The target was an ester cyclase from Tabrizicola sp. TH137: MRIFYETFNQNDPNLLDQIIAEDWVHIPAGQGEEPGREGFKKMIPGFAATFADGNLVIEDIVQEGNKVAVRSTYTAKQIGPFAGFPAKGREFTIMTIDIHEFNEEGMVQTTWHLEDWLGGLFQMGAFEQ

The starting design was a 63-residue minibinder: MYKLKVLASLERNGNTFRVVEVTDKKGRKYYFSTMKTPEGFAAGPISEETAEQYKRMLEELQQ

The predicted pose of the binder on its target:
Amino acid sequence: MRIFYETFNQNDPNLLDQIIAEDWVHIPAGQGEEPGREGFKKMIPGFAATFADGNLVIEDIVQEGNKVAVRSTYTAKQIGPFAGFPAKGREFTIMTIDIHEFNEEGMVQTTWHLEDWLGGLFQMGAFEQ
Amino acid sequence: MYKLKVLASLERNGNTFRVVEVTDKKGRKYYFSTMKTPEGFAAGPISEETAEQYKRMLEELQQ
Repeated sequence: MRIFYETFNQNDPNLLDQIIAEDWVHIPAGQGEEPGREGFKKMIPGFAATFADGNLVIEDIVQEGNKVAVRSTYTAKQIGPFAGFPAKGREFTIMTIDIHEFNEEGMVQTTWHLEDWLGGLFQMGAFEQ
Repeated sequence: MYKLKVLASLERNGNTFRVVEVTDKKGRKYYFSTMKTPEGFAAGPISEETAEQYKRMLEELQQ
């Protein structure tokens, strides 16, 4: 499970091969994202081009059965356009929550995820003149 | 049944930004920031205090 978060901290999509299933689904998915693990890996370079120095820190973990809920803090610096707003080079910190569901092989089969991107956009200065 | 109330909404650059309140069957209230873009939908759980702050900020931007 820590490997999932290290993927983003190390910007190494191949770490996902150790933790998520080939037909893994994350909900919601990005617009135009191809299905499965390999489709998600293709989105990572664009994310890295948008946010520099990204750091996901696990703050809390709750497990019940085959589901694990993870509360994290994501800190990064906007260096590329995001949601139609130009980068101002600002750091931001947002809360994220993921619920991972494991299959019988011990791999993550589904991830539901939420992030406070509106709060992030305020910190990035998106709405400042 | 859950009740959803939009506390504030802003359309900007082809995106929709909202602050929402969700009330469960026991009357407990939960708050979310939401963003809908051409690339997809994002939502984040936030505190009541943060929801009030974002609500005021979005309302100022509509003026």

The site on the target comprised a largely hydrophobic helical stretch (W117, L118, G119, L121, F122), strand residues (M95, I97, L114, E115) and loop residues (P28, G30, Q31, F82, A83, G84, F85, D116, F127). All structures and binding effects were computed, and experiments might show something different.

Each mutant was made from, and compared with, the best design so far, called the template. Edits always refer to binder positions. The first template was the starting design, which could not be placed on the target with confidence.

## Mutant 1: F17N/Y54N

F17N/Y54N was expected to hurt binding. It exchanged aromatic side chains in the binder's second strand and its helix for small polar amides. Neither design had a reliable placement, so contacts could not explain the difference.

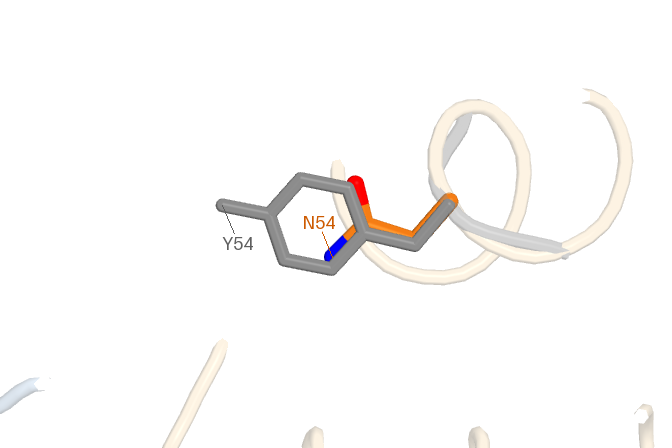
Y54N, with the old binder overlaid on the new pose, the old side chain gray and the new one orange; target residues, otherwise blue, are too distant to be drawn. Dashes in these pictures mark polar contacts in a single prediction; the text goes by what most predictions agree on, which may be fewer bonds.

## Mutant 2: N13L/K25E

The predicted effect of N13L/K25E was strongly positive, and this mutant became the template. The binder now had a defined placement, with its loop residue L13 against target G84 and F85, while E25, in another loop, made no consistent contact. Leucine plausibly suited that nonpolar patch, but neither edit was tested alone.

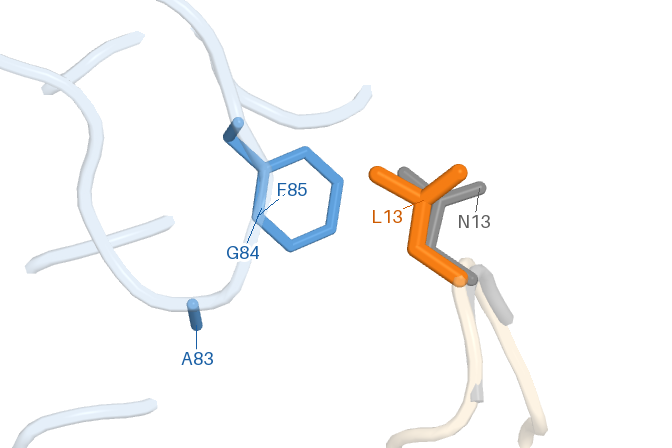
N13L beside target A83, G84 and F85.

## Mutant 3: R18M/E39Q

With R18M/E39Q, the modelled interaction got weaker. Binder position 18, in the second strand, still grazed target L118, and loop position 39 kept its backbone-to-backbone hydrogen bond with target Q31. These unchanged contacts left the loss unexplained.

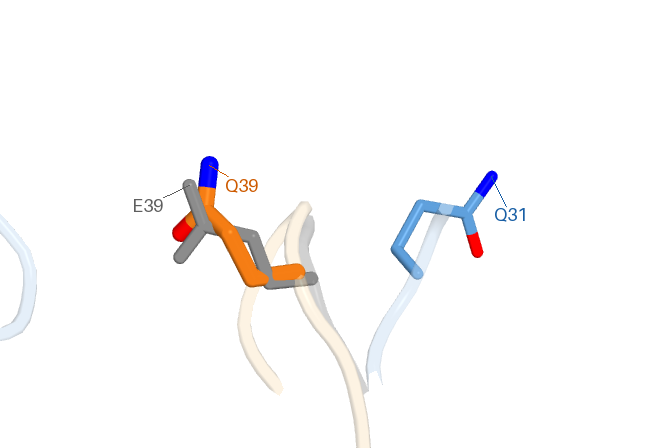
E39Q with target Q31.

## Mutant 4: Y54R

Y54R was predicted to be harmful. From the binder helix, Y54 had hydrogen-bonded to target D116 and rested against D116, G119 and F122. Arginine formed a salt bridge with D116 but lost that packing, while binder L61 gained contact with target F122. Charge pairing apparently could not replace both the ring and its hydroxyl.

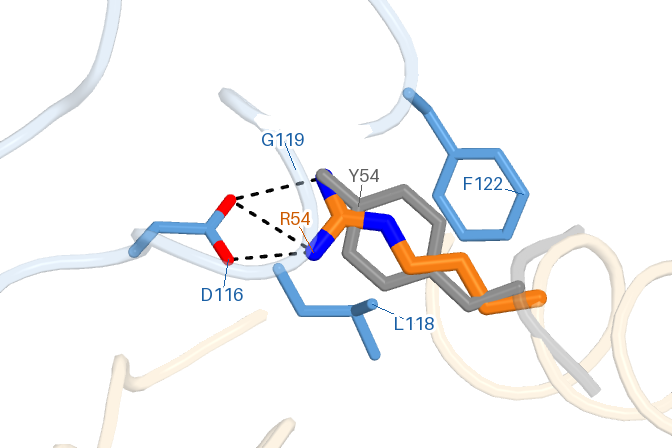
Y54R among target D116, L118, G119 and F122.

## Mutant 5: I46T

I46T had a strongly negative predicted effect. The binder's loop isoleucine had only brushed target D116, and threonine made no lasting contact. Neighbouring binder P45 also lost contact with target I97, suggesting that isoleucine helped position the adjoining strand.

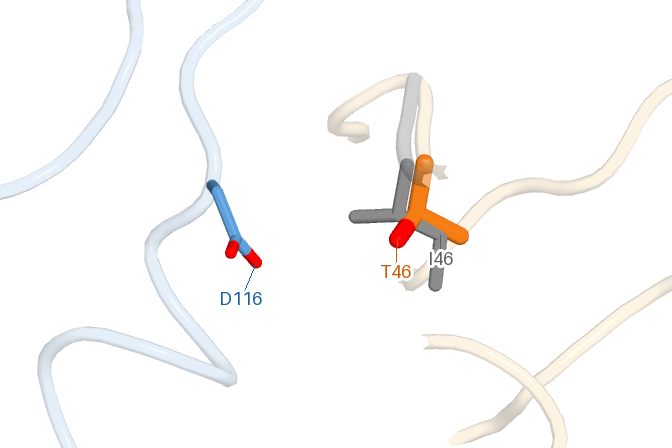
I46T near target D116.

## Mutant 6: L10E

L10E was expected to hurt binding severely. L10, in the binder's first strand, had lain against target F127, and the mutant could no longer be placed reliably. Burying a carboxylate beside a phenyl ring probably cost hydration without supplying a polar partner.

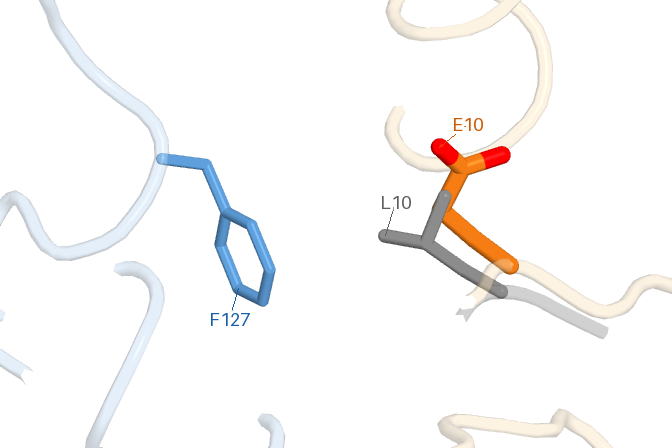
L10E beside target F127.

## Mutant 7: E39P

E39P made the modelled interaction much weaker. Binder E39 had shared a main-chain hydrogen bond with target Q31, whereas the mutant's placement was uncertain. Proline lacks an amide hydrogen and restricts the backbone, and either property could have disrupted this pairing.

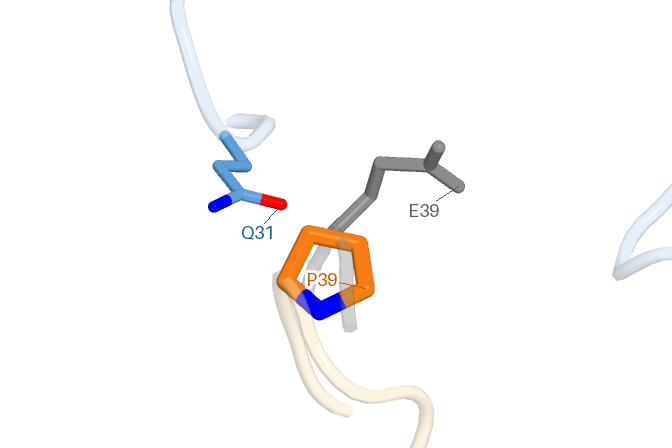
E39P with target Q31.

## Mutant 8: F17L

F17L was predicted to be very harmful. From the binder's second strand, F17 had reached target F85, L118, L121 and F127. Leucine retained only L118 and F127, and a new contact between binder M35 and target L121 did not compensate. This hydrophobic pocket seemed to need the breadth of an aromatic ring.

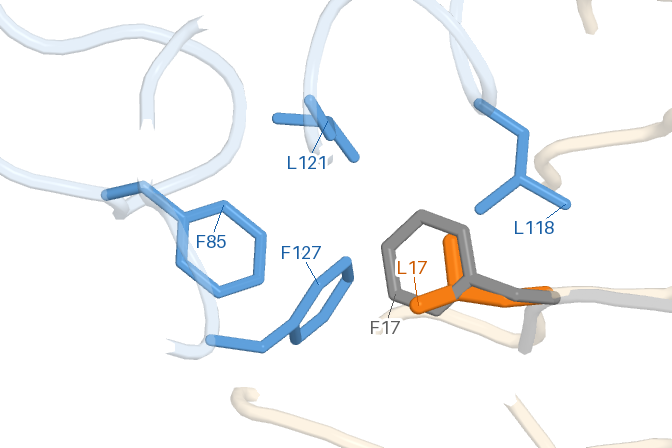
F17L among target F85, L118, L121 and F127.

## Mutant 9: Y54F

For Y54F, the predicted effect was strongly negative. The edit removed only the hydroxyl that had hydrogen-bonded to target D116, yet the binder lost its defined placement. A ring able to cover target G119 and F122 was apparently insufficient without that bond.

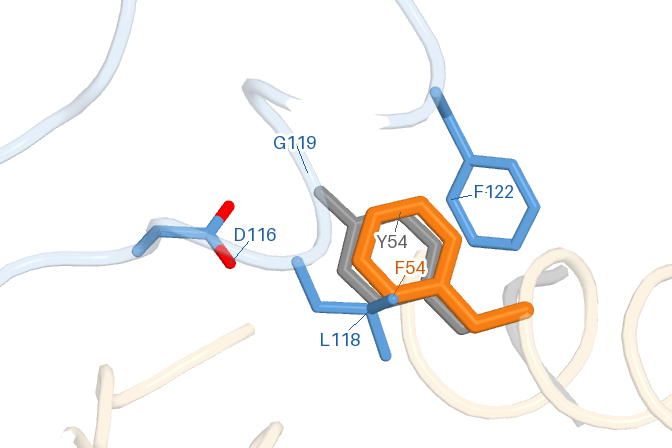
Y54F with target D116, L118, G119 and F122.

## Mutant 10: M57R

M57R was expected to help binding and was carried into the template. Both side chains at this binder helix position lay against target F122. Arginine can pack through its aliphatic stem while leaving its charge in water, but the unchanged contact did not account for the gain.

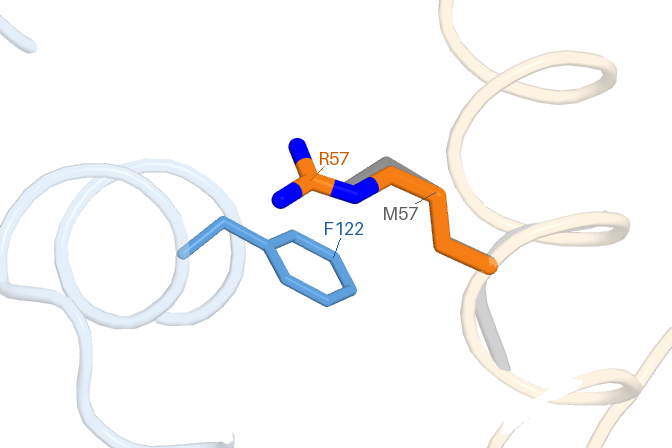
M57R beside target F122.

## Mutant 11: P45L

With P45L, the modelled interaction got stronger, and the edit joined the template. In the binder's fourth strand, proline had contacted target M95, I97 and L114, whereas leucine engaged only I97. The gain may have reflected a better fit there, or a backbone better suited to a strand.

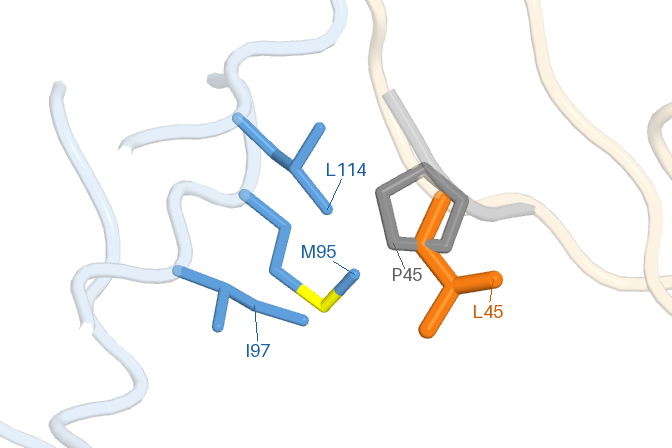
P45L with target M95, I97 and L114.

## Mutant 12: M35W/E39Q

M35W/E39Q was predicted to be highly harmful. M35, in the binder's third strand, had nestled against target F82 and W117, and binder E39 had paired with target Q31. The mutant had no dependable placement. Tryptophan may have crowded the aromatic patch, although the two edits were not separated.

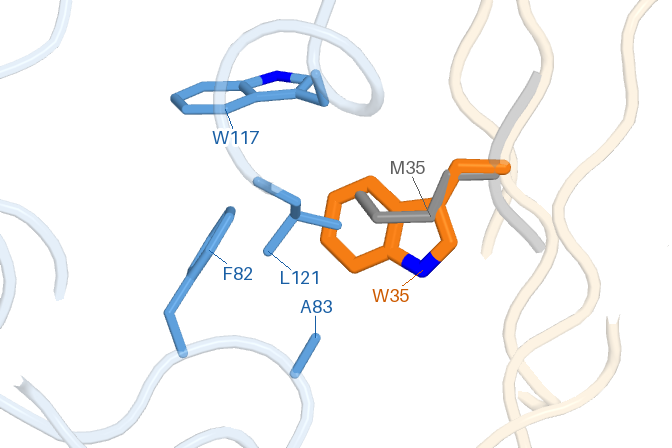
M35W among target F82, A83, W117 and L121.

## Mutant 13: E39D

E39D was predicted to be harmless but offered no clear gain, so the template stayed. The shorter acid preserved the backbone hydrogen bond with target Q31, consistent with a contact that depended little on side-chain length.

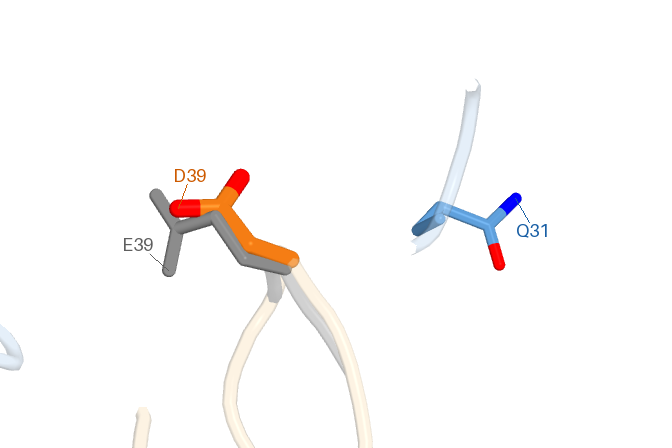
E39D with target Q31.

## Mutant 14: Y54L

Y54L greatly weakened the modelled interaction. In this template, binder Y54 bonded to target D116 and also lay against L118, G119 and F122. With leucine, the placement became uncertain. Like phenylalanine, and unlike the less damaging arginine, leucine offered D116 no polar partner, a likely reason for the loss.

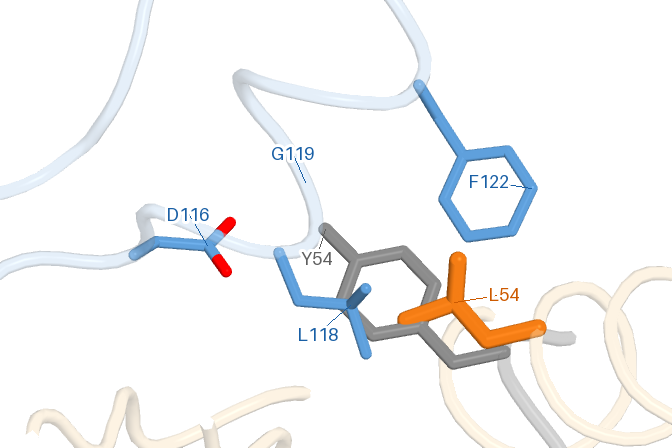
Y54L among target D116, L118, G119 and F122.

## Mutant 15: R18E

The predicted effect of R18E was roughly neutral, and it was not retained. Binder position 18 stayed in marginal contact with target L118, although binder R12 lost contact with target F85. Tolerance of a charge reversal suggested that position 18 was peripheral.

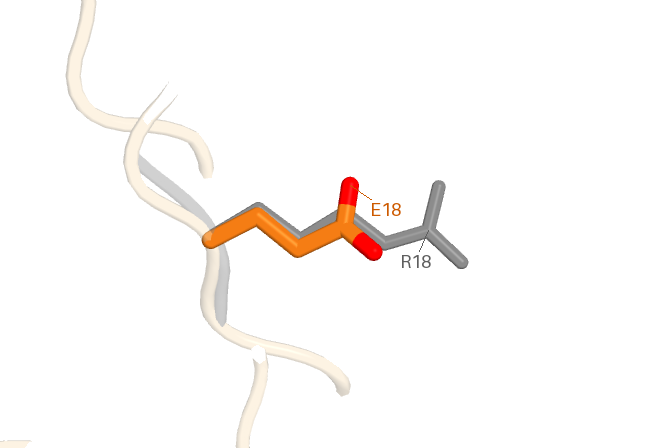
R18E, with no target residue near enough to be drawn.

## Mutant 16: L13I/L45D

L13I/L45D was expected to hurt binding badly. Binder I13 kept the contacts with target G84 and F85, but D45 only skimmed target M95 and I97. Binder R12 also parted from target F85, and binder Y54 from target L118. A charge facing the hydrophobic target strand was the likelier cause, though it was not isolated.

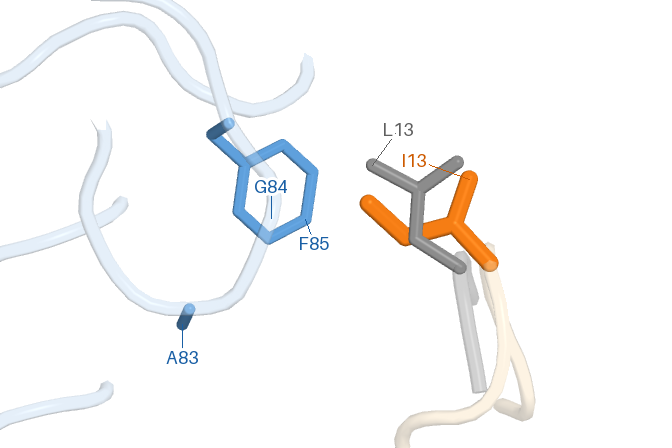
L13I beside target A83, G84 and F85.

## Mutant 17: F32Y

F32Y left the modelled interaction about the same and was not carried forward. Either ring, in the binder's third strand, made only glancing contact with target L114, so the added hydroxyl probably had little to gain or disturb.

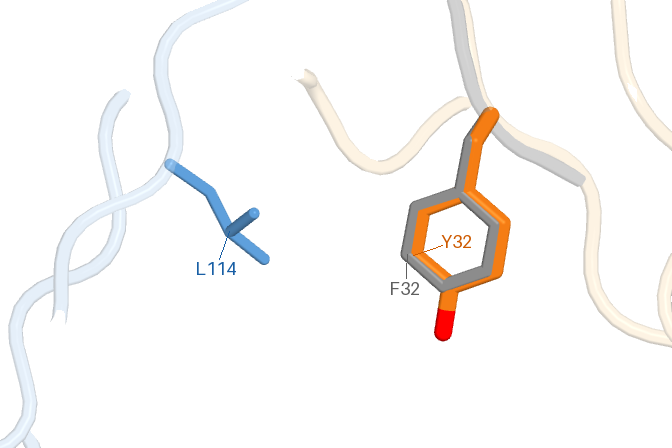
F32Y near target L114.

## Mutant 18: L13A

L13A was expected neither to help nor to hurt appreciably, leaving the template unchanged. Alanine kept contact with target F85 but not G84, and binder M35 lost contact with target F82. Leucine's bulk thus appeared dispensable and was an unlikely explanation for the earlier gain from N13L/K25E.

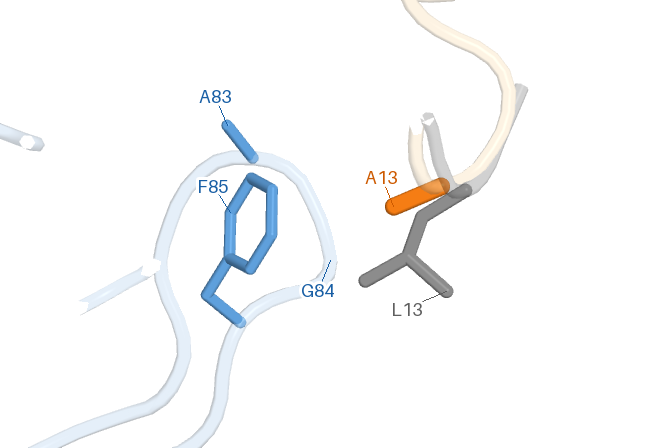
L13A beside target A83, G84 and F85.

## Mutant 19: Y54F/R57E

Y54F/R57E had a strongly negative predicted effect. It removed the hydroxyl bonded to target D116 and put an acid where binder R57 had met target F122, leaving no reliable placement. Y54F alone had been very harmful in an earlier template, so the contribution of R57E remained unknown.

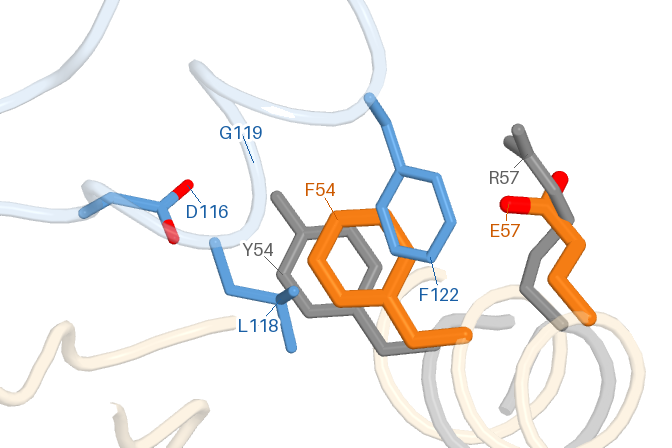
Y54F/R57E with target D116, L118, G119 and F122.

## The resulting design and its interface

The best design was mutant 11, which carried N13L/K25E/P45L/M57R and had a confidently modelled interface, with predicted binding far better than at the start: MYKLKVLASLERLGNTFRVVEVTDEKGRKYYFSTMKTPEGFAAGLISEETAEQYKRRLEELQQ

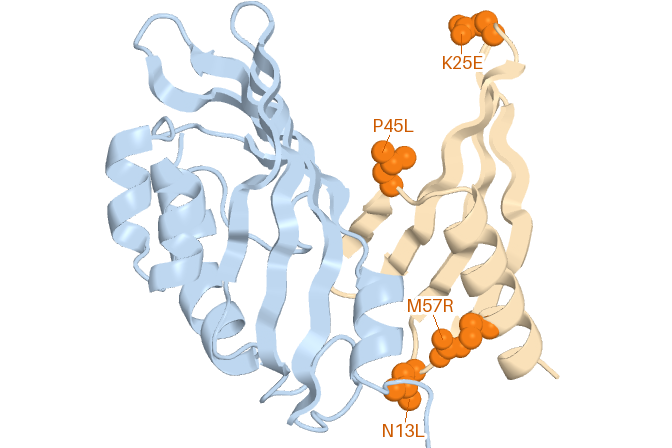
The whole final complex, with the target pale blue, the binder pale orange and side chains that differ from the start as orange spheres.

The predictions favored nonpolar cover for the target's hydrophobic surface: an aromatic ring at binder position 17 for target F85, L118, L121 and F127, leucine at 10 for target F127, and leucine at 45 for target I97. Binder M35 met target F82 and W117, while binder L58 and L61 together added cover over target L118, F122 and F127. Arginine was preferred to methionine at binder position 57, and isoleucine to threonine at 46, whereas either leucine or alanine served at 13.

They also favored specific polar contacts. Tyrosine at binder position 54 combined packing with a hydrogen bond to target D116, which also bonded to binder S33. Binder N15 bonded to the backbone of target A83, and main-chain bonds joined binder A43 and G44 to target E115, and binder position 39, as either acid, to target Q31.

The predictions argued against replacing binder Y54, shrinking F17, placing an acid at 10 or introducing proline at 39. Less certainly, because they were tried only in paired edits, an acid at 45 and tryptophan at 35 were also disfavored.